How do you grip a protein surface where oily side chains sit among serines and charged groups? Covering the oily parts usually pays, but any polar group that loses its water needs a new partner. That is the problem posed by this site on ribonuclease P protein component 2, from the TACK group of archaea.

Target sequence: MVKLRKNRYLVFRVIRKSGRLISFSDVLNAIFSSFISLFGEVGSSKISFSLMKYCPELGIGILRCDHLSVIKVRAALALIRRIAGDDVIFSVVKISGTFKKAEKILNNLSKQLITGV

Starting nanobody: QVQLQESGGGLVQAGESLRLSCAASGGTSSIKSMGWFRQAPGKEREFVASILWSGGATIAMDFVKGRFTISRDNSKNTLYLQMNSLKPEDTAVYYCAAKRDQSPSISRSHYDYWGQGTQVTVSS

Predicted structure:
């Protein structure tokens, strides 16, 4: 019995208390560690995700996963409270079914953060 | 077709070092990340470490952090695993694996291409 798997794109923001830059690698490792902590190695092996884009300067990015994993991925992201020694809040801003929509949302978010409005 | 060939395995004593290599050939432009797995006798194949091919970002399991370092040479399409301070429990067949997307995964079922493996034996 094979179920159709569809991609979901989570546009996220990492809000950093210190304002210190958090690298692509640090975000990736934090997400990975949260999966292991929450689901163990066996449970985590069933989740595939990709950090498609990440802007360290603004703390925003796009994470891809399959639609069946969205609830687990959101839970793992919400539990991330520290990255590289800094306190953070990991916020999922929007979820879309296509990368193009996610990119549009990310670009709009980027403009809002740069202009300060 | 992507082909992966491991080398550098062998017999060493506890505390020694080895460097594994994995040469990728055939259609390598489709590779977005690569990693190492290992399989000890009677155990399941387990994830060791991976690296994103274009950014160089790495993930490694806690049991090897500080002892093993994953790296790559994109000009040679070669993946490396530097293994220091080897222990008898590191004895396993080590496999190189590659994915067509940048999603990091510890699940072997998510990797598209595999090498034949190279034996690492660490004696006490």
């Amino acid at each position: 019995m094979v179920k159709l798997r569809k991609n979901r794109y989570l546009v996220f923001r990492v809000i950093r208390k210190s304002g210190r830059l958090i690298s692509f690698s640090d975000v990736l490792n934090a997400i990975f560690s949260s999966f292991i902590s929450l689901f163990g190695e066996v449970g985590s092996s069933k989740i595939s995700f990709s950090l498609m884009k990440y802007c360290p300067e603004l703390g925003i990015g796009i994470l891809r996963c399959d639609h069946l994993s969205v609830i687990k991925v959101r839970a793992a992201l919400a539990l991330i409270r520290r990255i590289a020694g800094d306190d953070v809040i990991f916020s999922v801003v929007k979820i879309s079914g296509t990368f193009k929509k996610a990119e549009k949302i990310l670009n709009n978010l980027s403009k809002q953060l740069i202009t300060g409005v | 077709q992507v082909q992966l060939q491991e080398s550098g395995g062998g017999l060493v004593q506890a505390g020694e070092s080895l460097r594994l290599s994995c040469a990728a050939s055939g259609g390598t432009s489709s590779i977005k990340s690569m990693g190492w797995f290992r399989q000890a006798p009677g155990k399941e194949r387990e994830f060791v470490a991976s690296i994103l091919w274009s950014g160089g970002a790495t993930i490694a399991m806690d049991f090897v952090k500080g002892r093993f370092t994953i790296s790559r040479d994109n000009s040679k399409n070669t993946l490396y695993l530097q293994m220091n301070s080897l222990k008898p429990e590191d004895t396993a067949v080590y496999y190189c694996a590659a994915k067509r997307d940048q999603s990091p995964s510890i699940s072997r079922s998510h990797y598209d291409y595999w090498g034949q493996g190279t034996q690492v034996t660490v004696s006490s």

Numbering runs sequentially along each chain, and every swap is in the nanobody. All structures and outcomes here come from computation, with nothing measured at the bench. Each trial is compared with the parent sequence, the best design up to that point.

## Trial 1: Neighbors in CDR3

What do I106G and S107R do in the binder's CDR3 loop?

Prediction: The variant underperforms in silico. It trades a branched hydrocarbon for flexible glycine and adds a positive charge, but neither it nor the starting design has a reliable pose to explain the result.

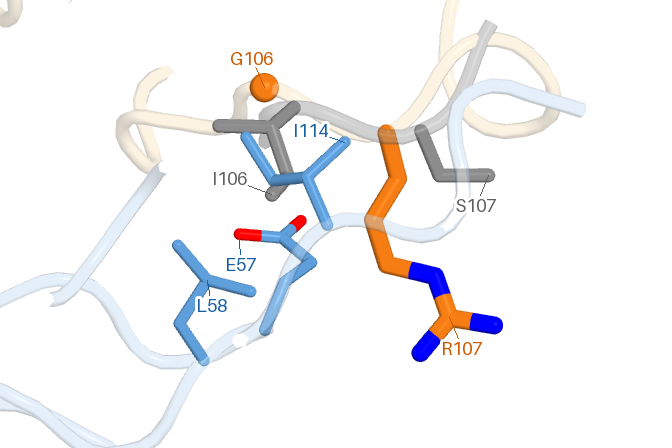
I106G and S107R near target Glu57, Leu58 and Ile114, with the old binder overlaid on the new pose (old side chains gray, new orange, target residues blue). Dashes in these pictures mark polar contacts in a single prediction; the description keeps to bonds found in a majority of the models.

## Trial 2: One larger, one smaller

Does shifting bulk within CDR3 through S103W and I106A help?

Prediction: The calculation disfavors it. Binder position 103 gains an aromatic ring system while 106 shrinks to a methyl group. With the poses uncertain, neither swap can be blamed alone.

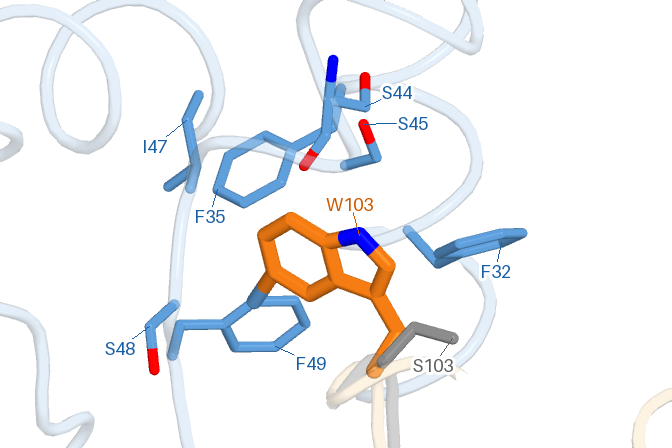
S103W near target Phe32, Ser48 and Phe49, with the old binder overlaid on the new pose.

## Trial 3: Moving a hydroxyl

What about I59T in CDR2 with S103M in CDR3?

Prediction: This pair underperforms too. One loop becomes more polar and the other oilier, still without a dependable placement on the target.

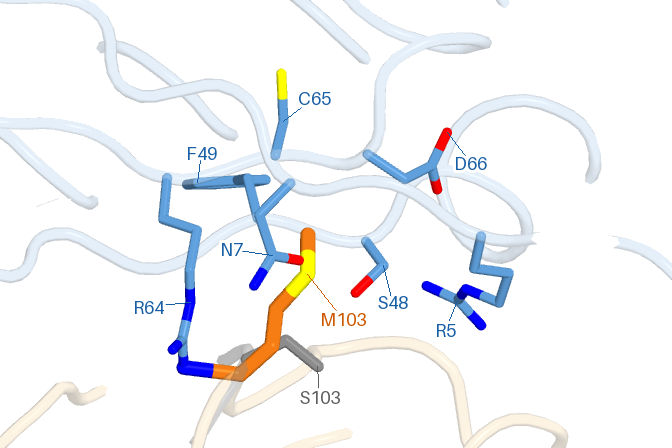
S103M near target Arg5, Phe49 and Arg64, with the old binder overlaid on the new pose.

## Trial 4: An acid in CDR2

How do L52E and I59M fare?

Prediction: They are disfavored, so the starting design remains the parent sequence. A carboxylate and a flexible thioether replace branched hydrocarbons, but the models are too uncertain to supply a reason.

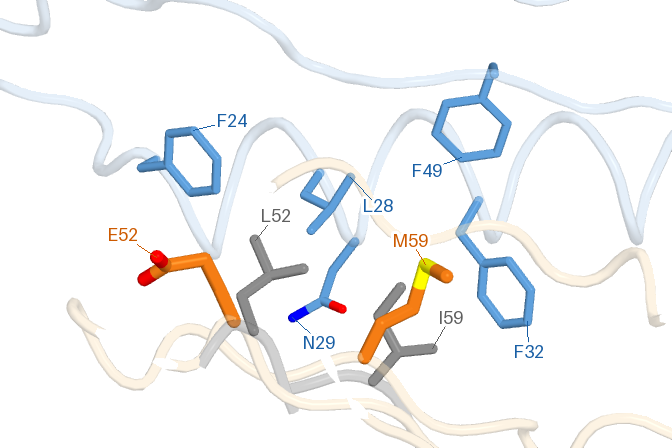
L52E and I59M near target Phe24, Leu28 and Phe32.

## Trial 5: A ring and a charge

What follows from P104Y and H110E in CDR3?

Prediction: The variant outperforms by a wide margin in silico, and both swaps are kept. A credible pose now appears. Binder Tyr104 rests against target Leu28 and Phe49 and forms a backbone-to-backbone hydrogen bond with the latter, a strand residue. Binder Glu110 makes a salt bridge with target Arg5.

Proline lacks a backbone NH, so replacing it may ease pairing with the strand, while glutamate complements arginine's charge. Either or both could drive the gain.

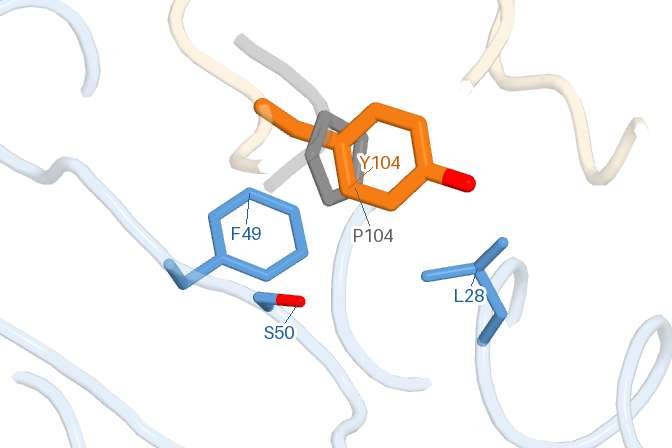
P104Y near target Leu28, Phe49 and Ser50.

## Trial 6: Serine at 106

What does I106S do alone?

Prediction: The calculation strongly disfavors it. Binder Ile106 lies against target Phe32, Glu41, Ser44 and Ser45, all in helices, and with serine the pose becomes uncertain. A small polar group probably cannot cover this patch.

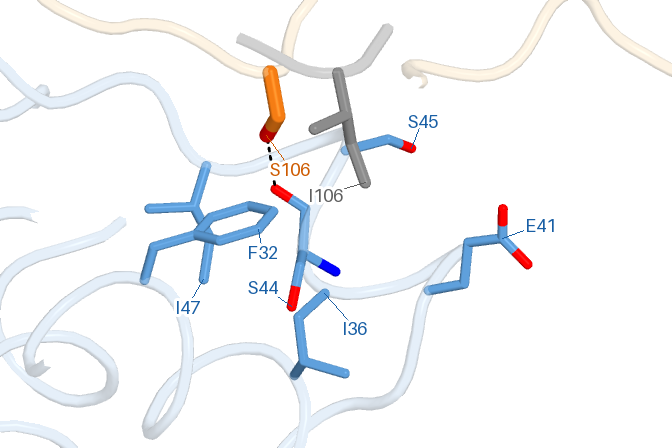
I106S near target Phe32, Glu41, Ser44 and Ser45.

## Trial 7: Aliphatic options

How does Y104V with I106L compare?

Prediction: It roughly ties, and the parent sequence stays. Binder Val104 keeps tyrosine's packing partners and backbone bond, and also reaches target Phe32. Binder Leu106 retains isoleucine's partners except target Ser44. Elsewhere, CDR2 gains contacts while CDR3 loses some. In this setting, position 104 apparently needs no ring.

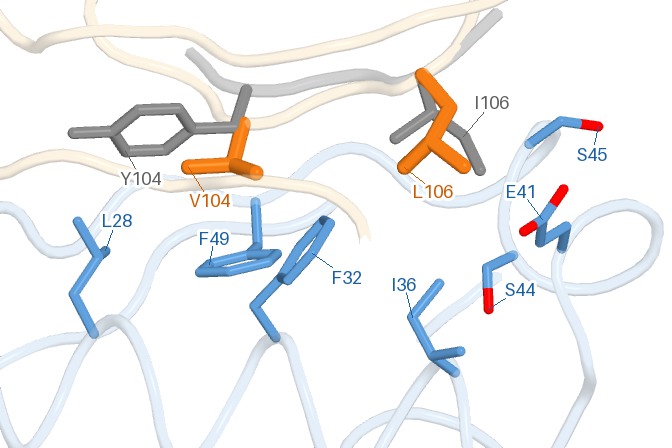
Y104V and I106L near target Leu28, Phe32, Ser45 and Phe49.

## Trial 8: Aromatics in two loops

What happens with I59Y and S103W?

Prediction: The pair is favored and joins the parent sequence. Binder Ser103 offered a hydrogen bond to target Ser48, whereas Trp103 spreads across target Arg5, Asn7, Ser48, Phe49, Arg64 and Cys65. Binder Tyr59 covers target Leu28 and Phe32, as isoleucine did.

The broad indole is a plausible source of the gain, though the swaps are not separated and nearby contacts also shift. Its different fate in trial 2 may reflect the accompanying I106A or the earlier parent sequence.

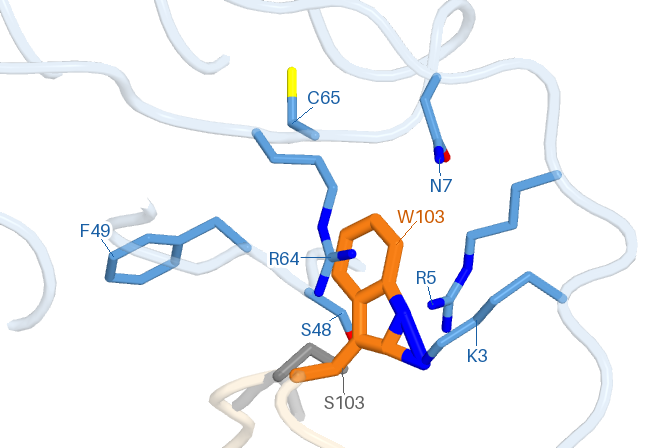
S103W near target Arg5, Asn7, Phe49 and Arg64.

## Trial 9: Adjacent rings

Do Q102H and W103Y suit this part of the site?

Prediction: They underperform badly in silico. Binder Gln102 only grazes target Phe49, Ser50 and Arg64, while Trp103 packs extensively, and the variant has no trustworthy pose. Shrinking the ring at 103 is the likelier cause, but histidine may contribute.

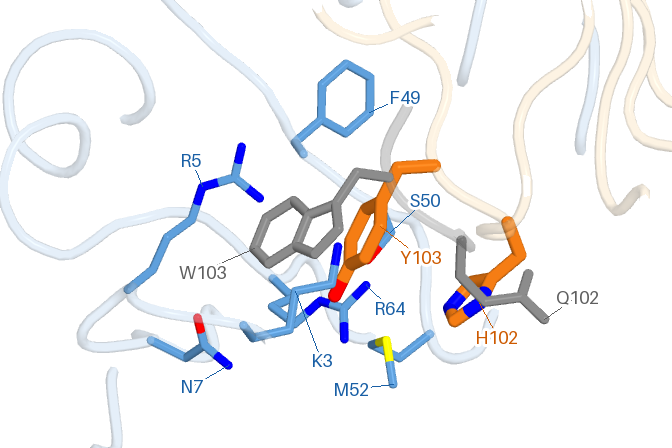
Q102H and W103Y near target Arg5, Ser50 and Arg64, with the variant overlaid on the earlier pose.

## Trial 10: Neighbors in CDR2

What comes of T58N and Y59I?

Prediction: The calculation favors them, and both carry forward. Binder position 58 keeps its backbone hydrogen bond with target Asn29, and the restored Ile59 still covers target Leu28 and Phe32. Some packing elsewhere disappears, so the contacts do not explain the improvement.

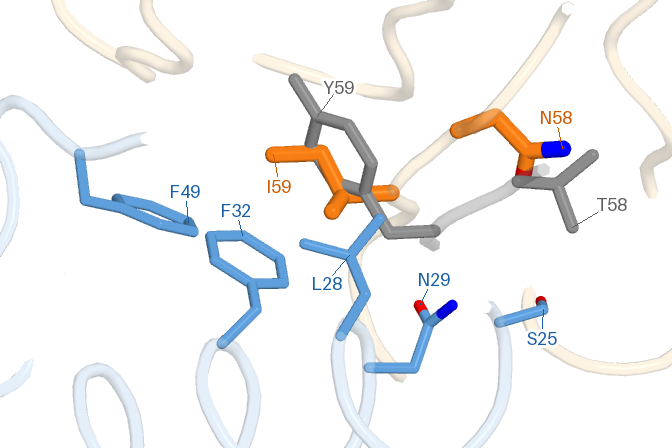
T58N and Y59I near target Leu28, Asn29 and Phe32.

## Trial 11: Shorter side chains

How does the design respond to Y104V and E110D?

Prediction: It is heavily disfavored. The pose that placed binder Tyr104 on target Phe49, and binder Glu110 by target Arg5, is no longer secure. Since valine was tolerated in trial 7, aspartate's shorter reach is suspect, although the surrounding sequence differs here.

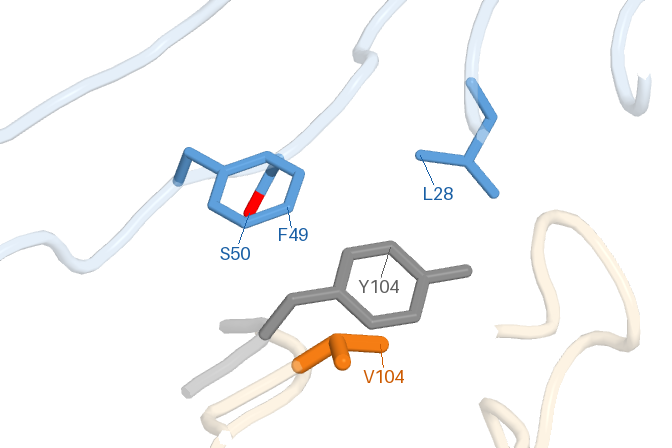
Y104V near target Leu28, Phe49 and Ser50, with the variant overlaid on the earlier pose.

## Trial 12: Rings facing the helices

What is the effect of A57F with I106H?

Prediction: The variant falls far behind in silico. Binder Ala57 touches target Phe24 and binder Ile106 covers the patch around target Phe32, but the variant cannot be placed reliably. Phenylalanine may crowd the first spot, or histidine may be too polar for the second.

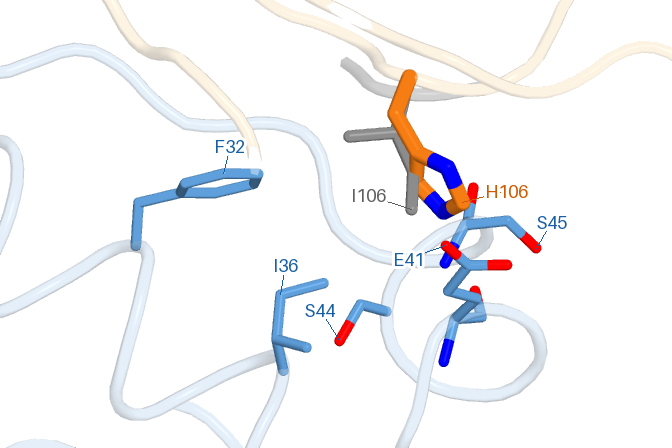
I106H near target Phe32, Glu41 and Ser45, with the variant overlaid on the earlier pose.

## Trial 13: Resizing in CDR3

Do Y104W and I106V, both chemically conservative, make a difference?

Prediction: They are strongly disfavored, leaving no convincing pose. Tryptophan may be too bulky for tyrosine's place by target Leu28 and Phe49, or valine too short to match isoleucine's reach toward target Phe32.

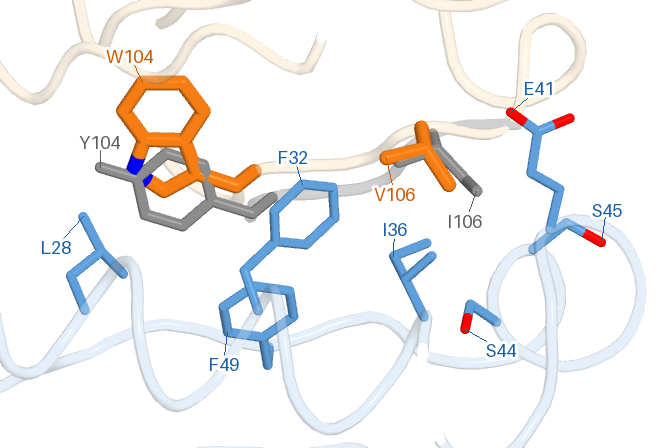
Y104W and I106V near target Leu28, Phe32 and Phe49, with the variant overlaid on the earlier pose.

## Trial 14: Threonine at 102

What does Q102T do by itself?

Prediction: It outperforms the parent sequence in silico and is kept. Both residues make a backbone hydrogen bond with target Ser50, so no new contact accounts for the gain. Threonine's branched side chain might steady an extended backbone beside the target strand.

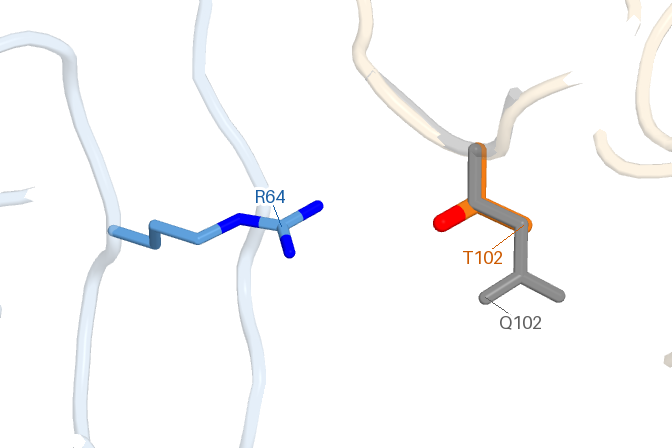
Q102T near target Arg64.

## Trial 15: An acid and a thioether

Where do N58D and Y104M leave the design?

Prediction: It underperforms. Binder Asp58 keeps the backbone bond with target Asn29, and binder Met104 preserves tyrosine's packing and backbone pairing. However, binder Thr102 loses its bond with target Ser50, suggesting an indirect cost of one swap or both.

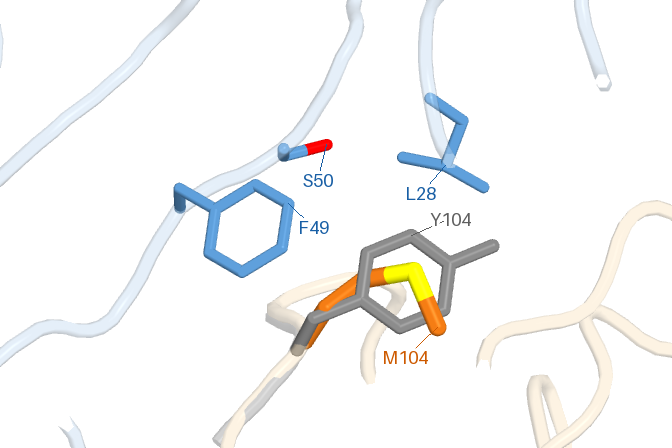
Y104M near target Leu28, Phe49 and Ser50.

## Trial 16: Opposite charges

How do I59R and I106E perform?

Prediction: The calculation disfavors them by a large margin, and the pose becomes doubtful. Both binder isoleucines touch target Phe32, where burying charge is probably costly. Glutamate may also repel target Glu41.

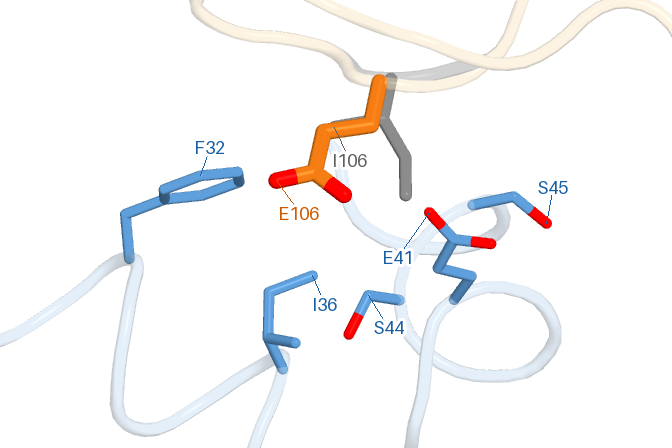
I106E near target Phe32, Ile36 and Glu41, with the variant overlaid on the earlier pose.

## What the target wants

The best design comes from trial 14. It carries T58N, Q102T, S103W, P104Y and H110E, and far outperforms the start in silico, with a confidently modelled interface.

Final sequence: QVQLQESGGGLVQAGESLRLSCAASGGTSSIKSMGWFRQAPGKEREFVASILWSGGANIAMDFVKGRFTISRDNSKNTLYLQMNSLKPEDTAVYYCAAKRDTWYSISRSEYDYWGQGTQVTVSS

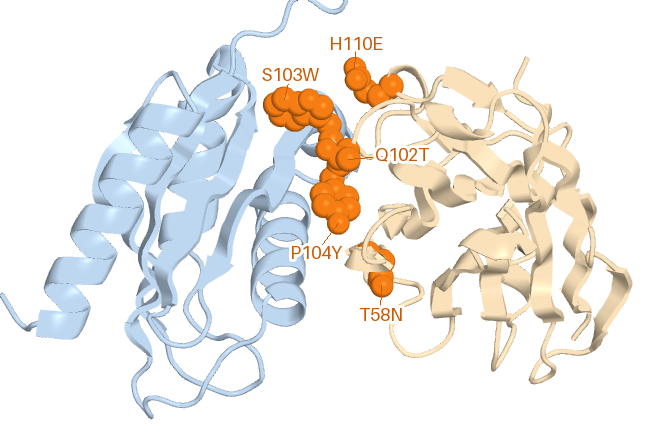
The final complex, with the target pale blue, the binder pale orange and side chains that differ from the start as orange spheres.

Along the target's strands, the predictions favor a CDR3 with threonine at 102, a broad tryptophan at 103, and a residue at 104 that packs while pairing its backbone with target Phe49. Tyrosine serves there, as does valine in one setting. Glutamate at binder position 110 complements target Lys3 and Arg5.

Against the helices, they favor medium-sized hydrocarbons: isoleucine at binder positions 59 and 106, with leucine a possible alternative at 106. Binder framework residues Phe47 and Met61 help cover target Phe32, while binder Asn58 makes a backbone hydrogen bond with target Asn29.

The calculations argue against small or polar residues at binder position 106. More tentatively, because these swaps came in pairs, they also discourage charge at 59, a smaller ring at 103, a larger ring at 104 and a shorter acid at 110.